Target, a PH domain-containing protein from Gammaproteobacteria (possibly a single domain of it): MKLRWSDRSTDDLAEIYWYIARNNPQNAKQWVDKLRKRARDAAHSALIGRIVPELGQADIREVFVEHYRIVYRVEDDGISVLTVFEGHRVLKL

Starting nanobody, numbered sequentially along the chain: AVQLQASGGGFVQPGGSLRLSCAASGFTISDYNTGWFRQAPGKEREFVSAIRRSGGTTYYADSVKGRFTISRDNSKNTVYLQMNSLRAEDTATYYCAANGGFATSLPEDYDYWGQGTQVTVSS

The predicted pose of the binder on its target:
Amino acid sequence: MKLRWSDRSTDDLAEIYWYIARNNPQNAKQWVDKLRKRARDAAHSALIGRIVPELGQADIREVFVEHYRIVYRVEDDGISVLTVFEGHRVLKL
Amino acid sequence: AVQLQASGGGFVQPGGSLRLSCAASGFTISDYNTGWFRQAPGKEREFVSAIRRSGGTTYYADSVKGRFTISRDNSKNTVYLQMNSLRAEDTATYYCAANGGFATSLPEDYDYWGQGTQVTVSS
């Protein structure tokens, strides 16, 4: 099963990294690695994520690491991560 | 074969300027994040600056903000580090590195490394 990261989702990971890394680069790496691992797990079982409630589209799903949302599109051969962000923020695709 | 070549080091007095170049061959530099790191004798390799592959967002270590500028010229397949207002503590071997993931300040996240170029700042 393939895991793809959109340019936006890669930028999102970088922003999360640099926000945390101001104080602790190793903690920032561990957090981003957790997010990447969660996305990899979702790629193996794409329907385990819930349908994103803001969209209600069966092929746009999400999984969580604490308060972070990993939003992805289900594809025939895996997933494409569309965005990663803190759950209190407004979803924008 | 993927290669990065760092150049432009030298001897300079405090307050001086140098421009380092990191030329890529075997891949397109704009498809990768590029970082500059430095290592002084007896110290660990430390982050200096990075430029993100998409959008060209730049990052700087606090110790160099306002003095150093990272940039990319896609037509020359090269990343630059303009170093102004150099200080003795900037003396180090400077390395450029690239990765295909996301830009970080951690050397272990970079897959491709150039050979170092020496920068010496002394009166």

All structures and outcomes here are computational predictions, untested by experiment.

## Mutant 1: Thr104Asn

Thr104, in the binder's CDR3 loop, rests against target Tyr17. Thr104Asn is predicted to improve binding and becomes the incumbent, the design to beat. Asn keeps the Tyr17 contact. Elsewhere, binder Phe102 reaches target Thr10 and binder Asp109 forms a salt bridge with target Arg36, while binder Arg52 and Ser105 lose hydrogen bonds involving backbone atoms. The benefit may come from a small shift of the loop.

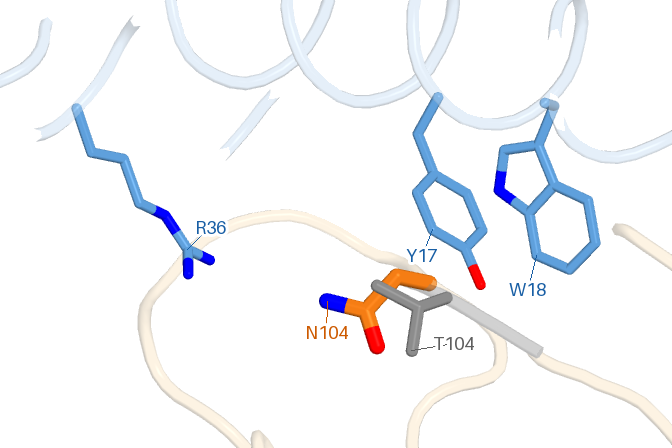
Thr104Asn beside target Tyr17, Trp18 and Arg36, with the old side chain gray, the new one orange and target residues blue. Each close-up shows one of several predicted models, with close polar atoms joined by dashes; the description keeps to bonds found in a majority of the models.

## Mutant 2: Arg52Tyr

Arg52, in CDR2, forms a salt bridge with target Asp11. Arg52Tyr scores below the incumbent. The ring touches target Thr10 and Ala14 and hydrogen-bonds to Trp18, but the salt bridge goes, as do the contacts just gained by binder Phe102 and Asp109. A bulky, rigid ring may unsettle the neighbouring CDR3.

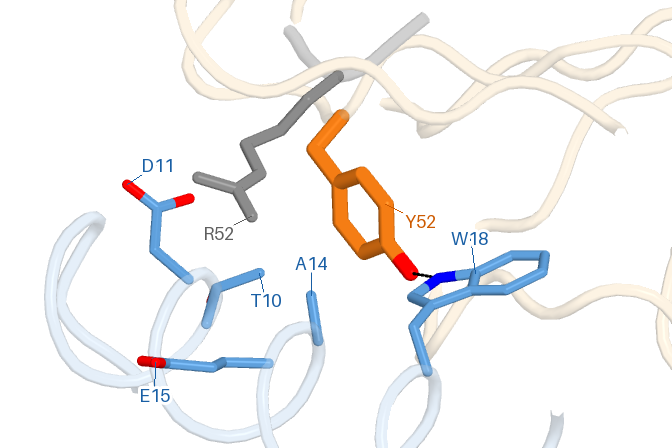
Arg52Tyr among target Thr10, Asp11, Ala14 and Trp18.

## Mutant 3: Ser105Val

Ser105, in CDR3, hydrogen-bonds to target Tyr17 and lies against Trp18. Ser105Val brings a large predicted loss. The binder can no longer be placed reliably, so its new contacts are unknown. Val lacks the hydroxyl and branches close to the backbone, and either feature could be costly here.

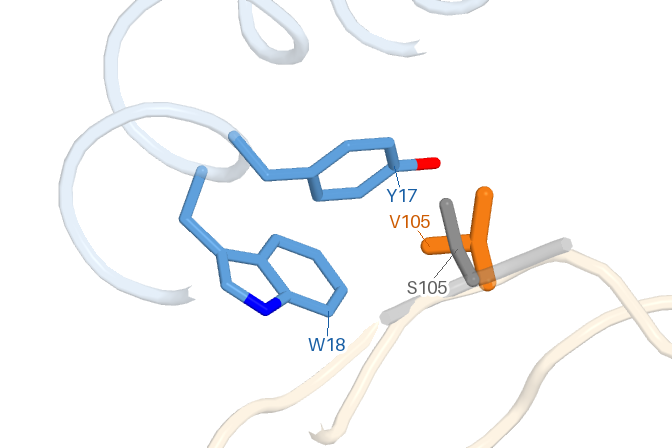
Ser105Val beside target Tyr17 and Trp18.

## Mutant 4: Phe102Tyr

Phe102, in CDR3, sits among target Thr10, Leu13, Ala14, Tyr17, Val32 and Arg36. With Phe102Tyr the modelled interaction gets stronger, and the replacement is kept. The ring retains the largely hydrophobic patch of Leu13, Ala14, Tyr17 and Val32. No new hydrogen bond appears, and binder Asp109 loses its salt bridge to target Arg36, so the contacts do not explain the gain.

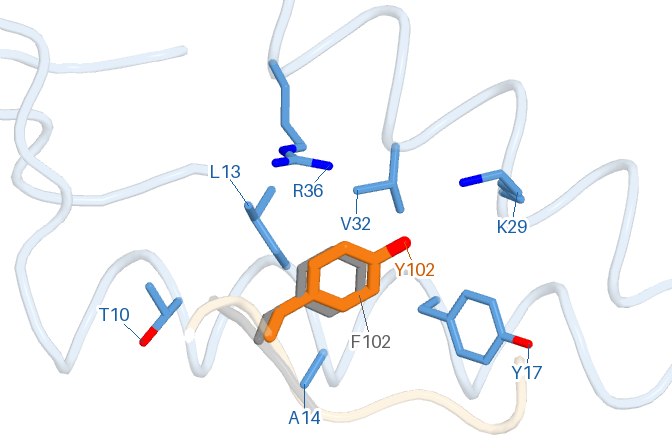
Phe102Tyr among target Leu13, Ala14, Tyr17, Val32 and Arg36.

## Mutant 5: Leu106Tyr

Leu106, in CDR3, leans on target Tyr17 and Lys29. Leu106Tyr scores about level with the incumbent, which stays. Tyr keeps those contacts and adds target Pro25, suggesting room for a larger side chain but little reward for it.

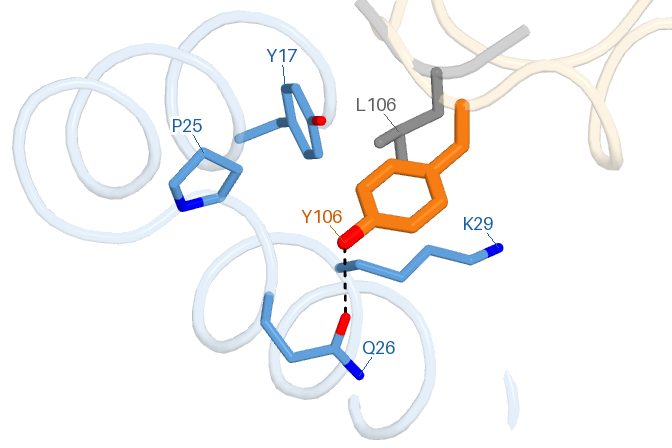
Leu106Tyr near target Tyr17, Pro25 and Lys29.

## Mutant 6: Glu108Phe

Glu108, in CDR3, only grazes target Gln26 and Lys29. The Glu108Phe mutant is predicted to bind far more weakly, and no dependable arrangement of the complex emerges. Such light contacts do not explain the loss. The acid may complement the charge of Lys29 from a distance, or help maintain the loop's shape.

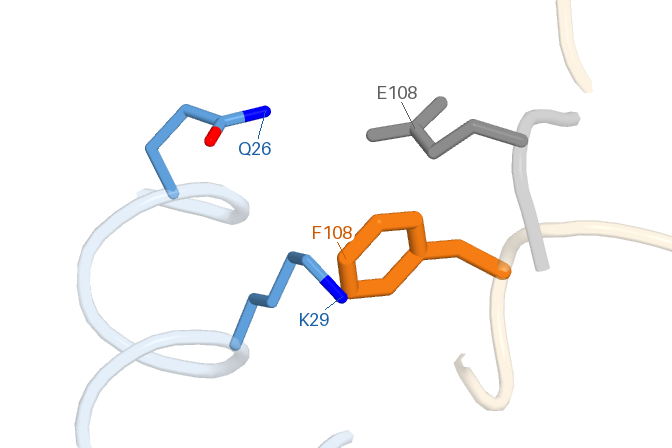
Glu108Phe laid onto the earlier design's pose, near target Gln26 and Lys29.

## Mutant 7: Asn104Trp

Binder Asn104 lies against target Tyr17. Asn104Trp scores far below the incumbent and leaves the binding geometry uncertain. Since Thr and Asn both fit here, the indole is probably too large for the space.

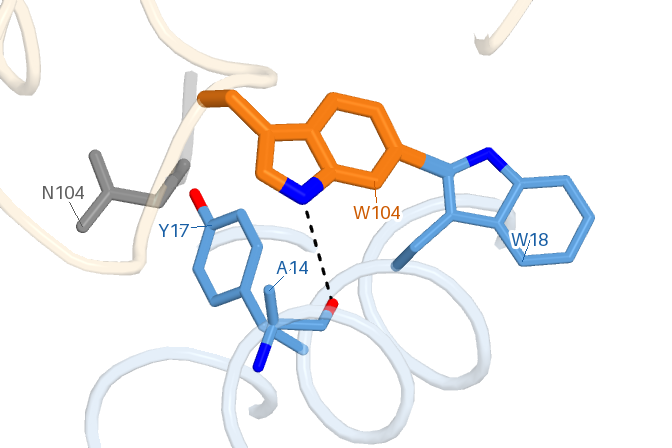
Asn104Trp beside target Ala14, Tyr17 and Trp18.

## Mutant 8: Arg52His + Arg53Gln

In the incumbent's CDR2, Arg52 forms salt bridges with target Asp11 and Glu15 and hydrogen-bonds to the Asp11 backbone, while Arg53 pairs with target Asp7. Arg52His + Arg53Gln leaves predicted binding about unchanged and is not adopted. His hydrogen-bonds to target Thr10 and the Asp11 backbone, and Gln to Asp7. Binder Thr57 takes over from Ser54 in bonding to target Asp11. These neutral hydrogen bonds may offset the lost salt bridges.

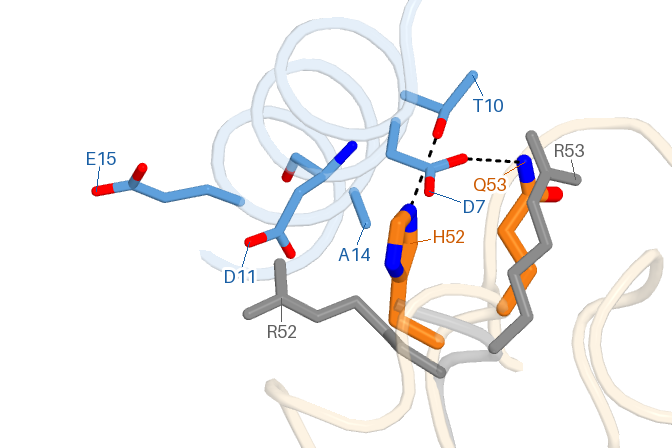
Arg52His + Arg53Gln facing target Asp7, Thr10, Asp11 and Glu15.

## Mutant 9: Arg52Ile + Leu106Gln

Binder Arg52 pairs with target Asp11 and Glu15, and binder Leu106 touches target Tyr17 and Lys29. Arg52Ile + Leu106Gln gives a predicted gain, and both replacements carry forward. Ile simply rests against Asp11. Gln keeps the contacts of Leu and adds hydrogen bonds to target Tyr17 and the Pro25 backbone. Target Ala14 now meets binder Tyr59 instead of Tyr102. The salt bridges at position 52 appear dispensable, but neither replacement can be credited alone.

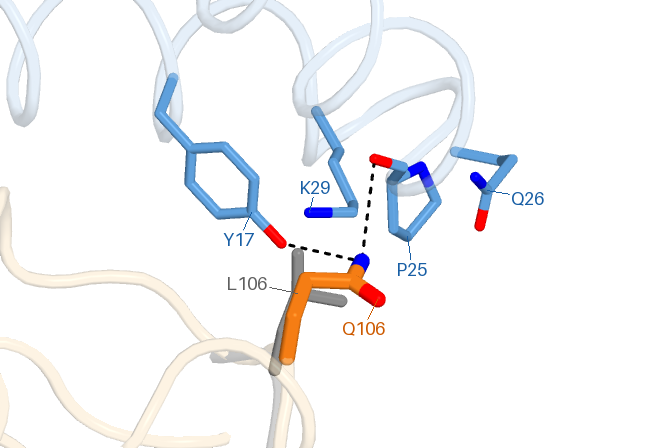
Leu106Gln beside target Tyr17, Pro25 and Lys29.

## Mutant 10: Arg53Leu

Binder Arg53 now hydrogen-bonds to the backbone of target Trp5 and Ser6, pairs with Asp7 and touches Thr10. Arg53Leu is predicted to impair binding. Leu retains only a contact with Asp7, and its lack of both charge and side-chain hydrogen-bond donors is the likely cause.

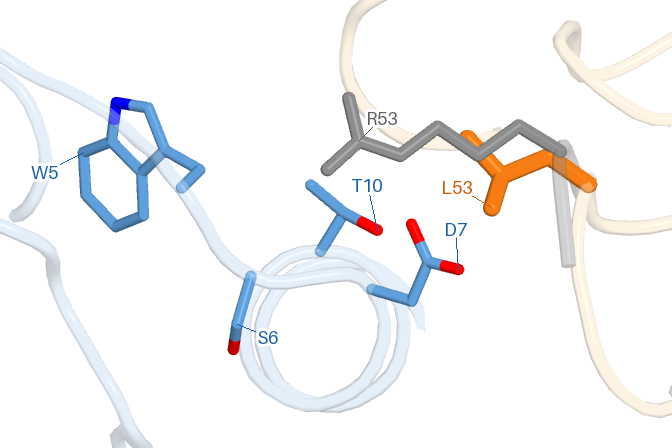
Arg53Leu near target Trp5, Ser6, Asp7 and Thr10.

## Mutant 11: Ser54Ala

Ser54, in CDR2, touches target Asp7 and hydrogen-bonds to Asp11. The modelled interaction gets weaker with Ser54Ala. Ala still meets Asp7 but cannot bond to Asp11, and binder Arg53 loses its bond to the backbone of target Ser6. The hydroxyl seems to help position this stretch of loop.

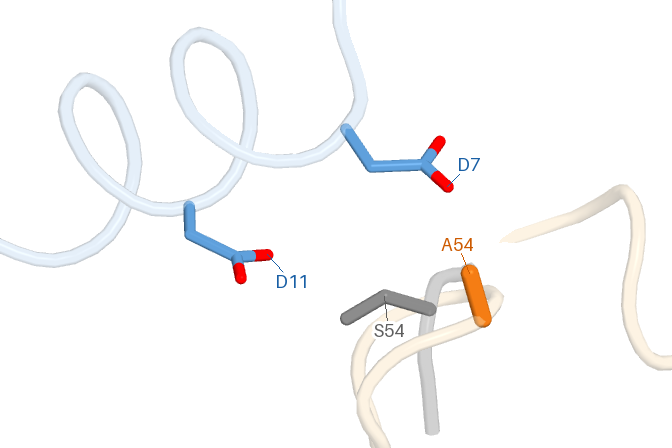
Ser54Ala beside target Asp7 and Asp11.

## Mutant 12: Tyr102Gln + Glu108Trp

Binder Tyr102 nestles among target Leu13, Tyr17, Val32 and Arg36, while binder Glu108 brushes target Lys29. Tyr102Gln + Glu108Trp scores far below the incumbent, with no trustworthy placement of the binder. Removing the ring from a hydrophobic patch could hurt, but an aromatic at 108 has already been damaging alone, so the loss cannot be apportioned.

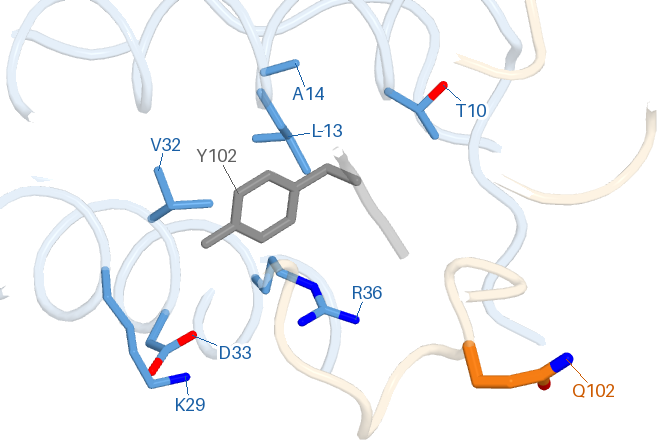
Tyr102Gln laid onto the earlier design's pose, among target Leu13, Val32 and Arg36.

## Mutant 13: Ser105Pro

Binder Ser105 hydrogen-bonds to target Tyr17 through both backbone and side chain, and touches Trp18. Ser105Pro produces a predicted loss. Pro lies against both rings, and binder Tyr102 regains target Ala14, but the hydrogen bonds from position 105 vanish. Having neither a hydroxyl nor a backbone NH probably counts against Pro.

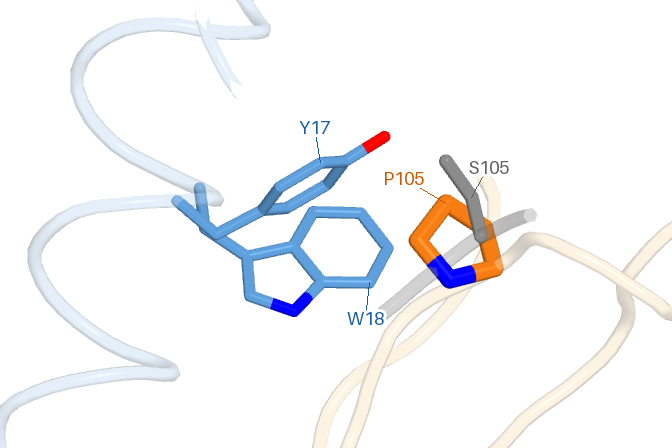
Ser105Pro against target Tyr17 and Trp18.

## Mutant 14: Gly101Arg

Gly101, in CDR3, makes only glancing contact with target Thr10 and Arg36. Gly101Arg has little effect on predicted binding and is set aside. The new side chain lies along Arg36, where repulsion between like charges may cancel the benefit of added contact.

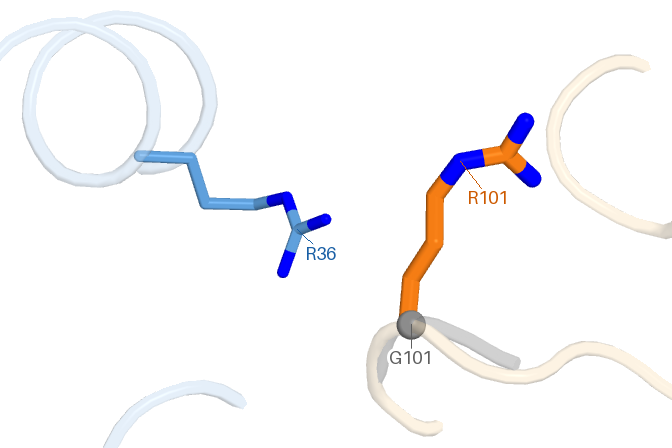
Gly101Arg next to target Arg36.

## Mutant 15: Ser54Gly

Binder Ser54 sits against target Asp7 and donates a hydrogen bond to Asp11. The Ser54Gly mutant is predicted to bind more weakly. Gly hardly reaches Asp7, the Asp11 bond disappears, and binder Arg53 again lets go of target Ser6. As with Ala, the missing hydroxyl is the likely reason.

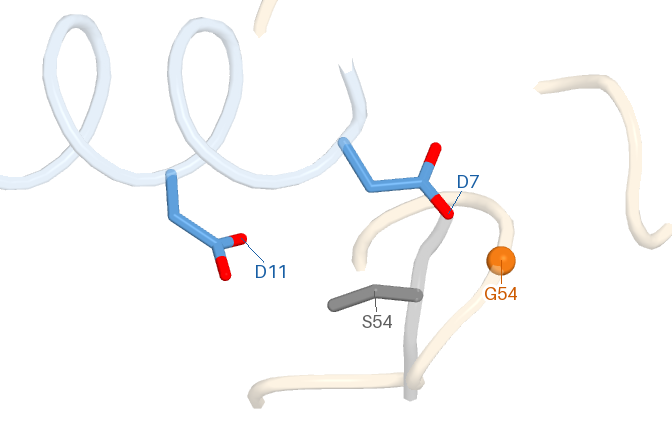
Ser54Gly near target Asp7 and Asp11.

## Mutant 16: Gly101His

Binder Gly101 lies just within reach of target Thr10 and Arg36. Gly101His scores on a par with the incumbent, which is retained. His touches Arg36 and hydrogen-bonds to it. As neither Arg nor His helps, extra contact at this spot seems to be worth little.

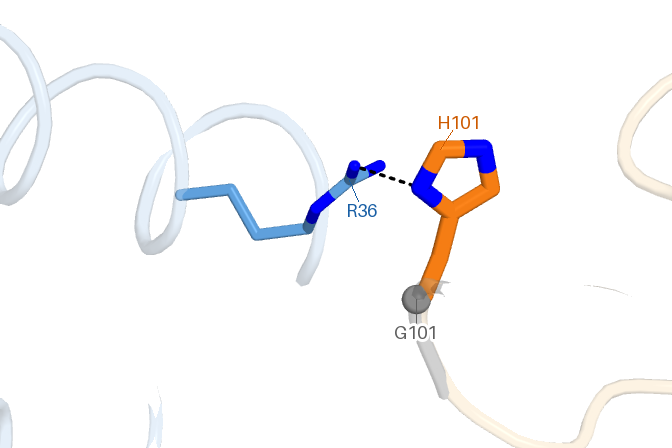
Gly101His next to target Arg36.

## Mutant 17: Gln106Val

Binder Gln106 touches target Tyr17 and Lys29 and hydrogen-bonds to Tyr17 and the Pro25 backbone. Predicted binding holds about steady with Gln106Val, so Gln stays. Val keeps the packing without the hydrogen bonds, and binder Asp109 comes near the like-charged target Asp33. Those bonds apparently contribute little, which hints, without proving it, that Arg52Ile matters in the earlier paired gain.

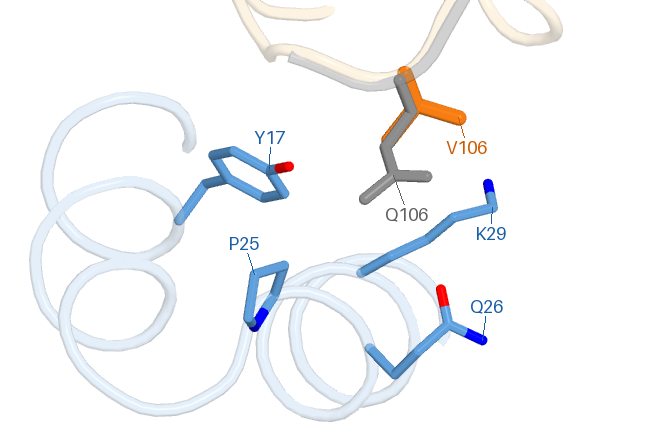
Gln106Val beside target Tyr17, Pro25 and Lys29.

## Mutant 18: Arg53Lys + Asp109Tyr

Binder Arg53 engages target Trp5, Ser6, Asp7 and Thr10, and Asp109, in CDR3, forms a salt bridge with target Lys29. With Arg53Lys + Asp109Tyr the modelled interaction gets much weaker. The new Lys scarcely reaches Asp7 and Thr10, and binder Ile52 and Ser54 lose their hold on target Asp11. Tyr touches Lys29 and hydrogen-bonds to target Asp33, but gives up the salt bridge. Charge alone may not substitute for the branched hydrogen-bonding head of Arg, though either replacement could be responsible.

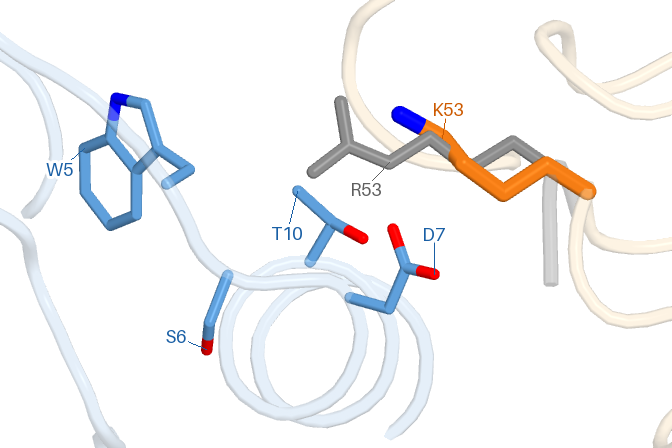
Arg53Lys near target Trp5, Ser6, Asp7 and Thr10.

## Mutant 19: Tyr102Val + Ser105Ile

Binder Tyr102 contacts target Leu13, Tyr17, Val32 and Arg36, and binder Ser105 bonds to target Tyr17 beside Trp18. Tyr102Val + Ser105Ile is predicted to impair binding severely. Val no longer reaches Arg36. Ile keeps the backbone bond to Tyr17 and touches target Trp18 and Pro25, but lacks the side-chain bond, and binder Gln106 also parts from Tyr17. The result echoes Ser105Val, although the smaller residue at 102 may contribute.

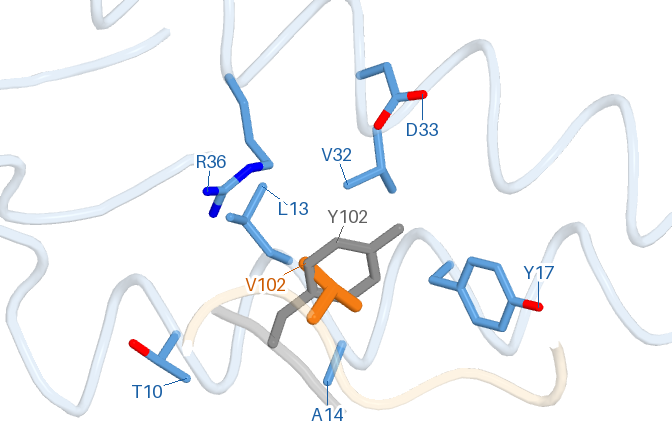
Tyr102Val among target Leu13, Tyr17, Val32 and Arg36.

## The resulting design

The best design overall is mutant 9, which carries Arg52Ile + Phe102Tyr + Thr104Asn + Leu106Gln and is predicted to bind far more tightly than the starting nanobody.

Its sequence: AVQLQASGGGFVQPGGSLRLSCAASGFTISDYNTGWFRQAPGKEREFVSAIIRSGGTTYYADSVKGRFTISRDNSKNTVYLQMNSLRAEDTATYYCAANGGYANSQPEDYDYWGQGTQVTVSS

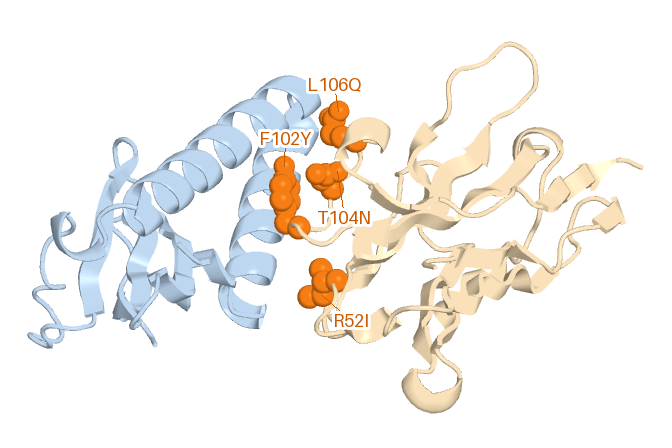
The whole final complex, with the target pale blue, the binder pale orange and side chains that differ from the start as orange spheres.

## What this target wants

The predictions favor a binder whose CDR3 gathers around target Tyr17 and Trp18. That means an aromatic at 102 for the hydrophobic patch, with Tyr ahead of Phe, a compact residue at 104, with Asn ahead of Thr, and Ser at 105 to hydrogen-bond to Tyr17. Binder Phe47, Tyr59 and Ala103 also meet target Trp18, though no mutant tests them.

In CDR2, the predictions favor hydrogen-bond donors facing the target's acidic Asp7 and Asp11: Arg at 53, which also reaches the target backbone, and Ser at 54. Ile serves at 52 without a charge. Binder positions 101 and 106 tolerate varied side chains.

The replacements to avoid are Tyr at 52, Leu at 53, Trp at 104, and those that remove the hydroxyl at 54 or 105, especially a branched hydrophobic residue at 105. Near target Lys29, the predictions favor keeping binder Glu108 over an aromatic, despite its slight contact, and less certainly Asp109, which is only tested alongside another replacement.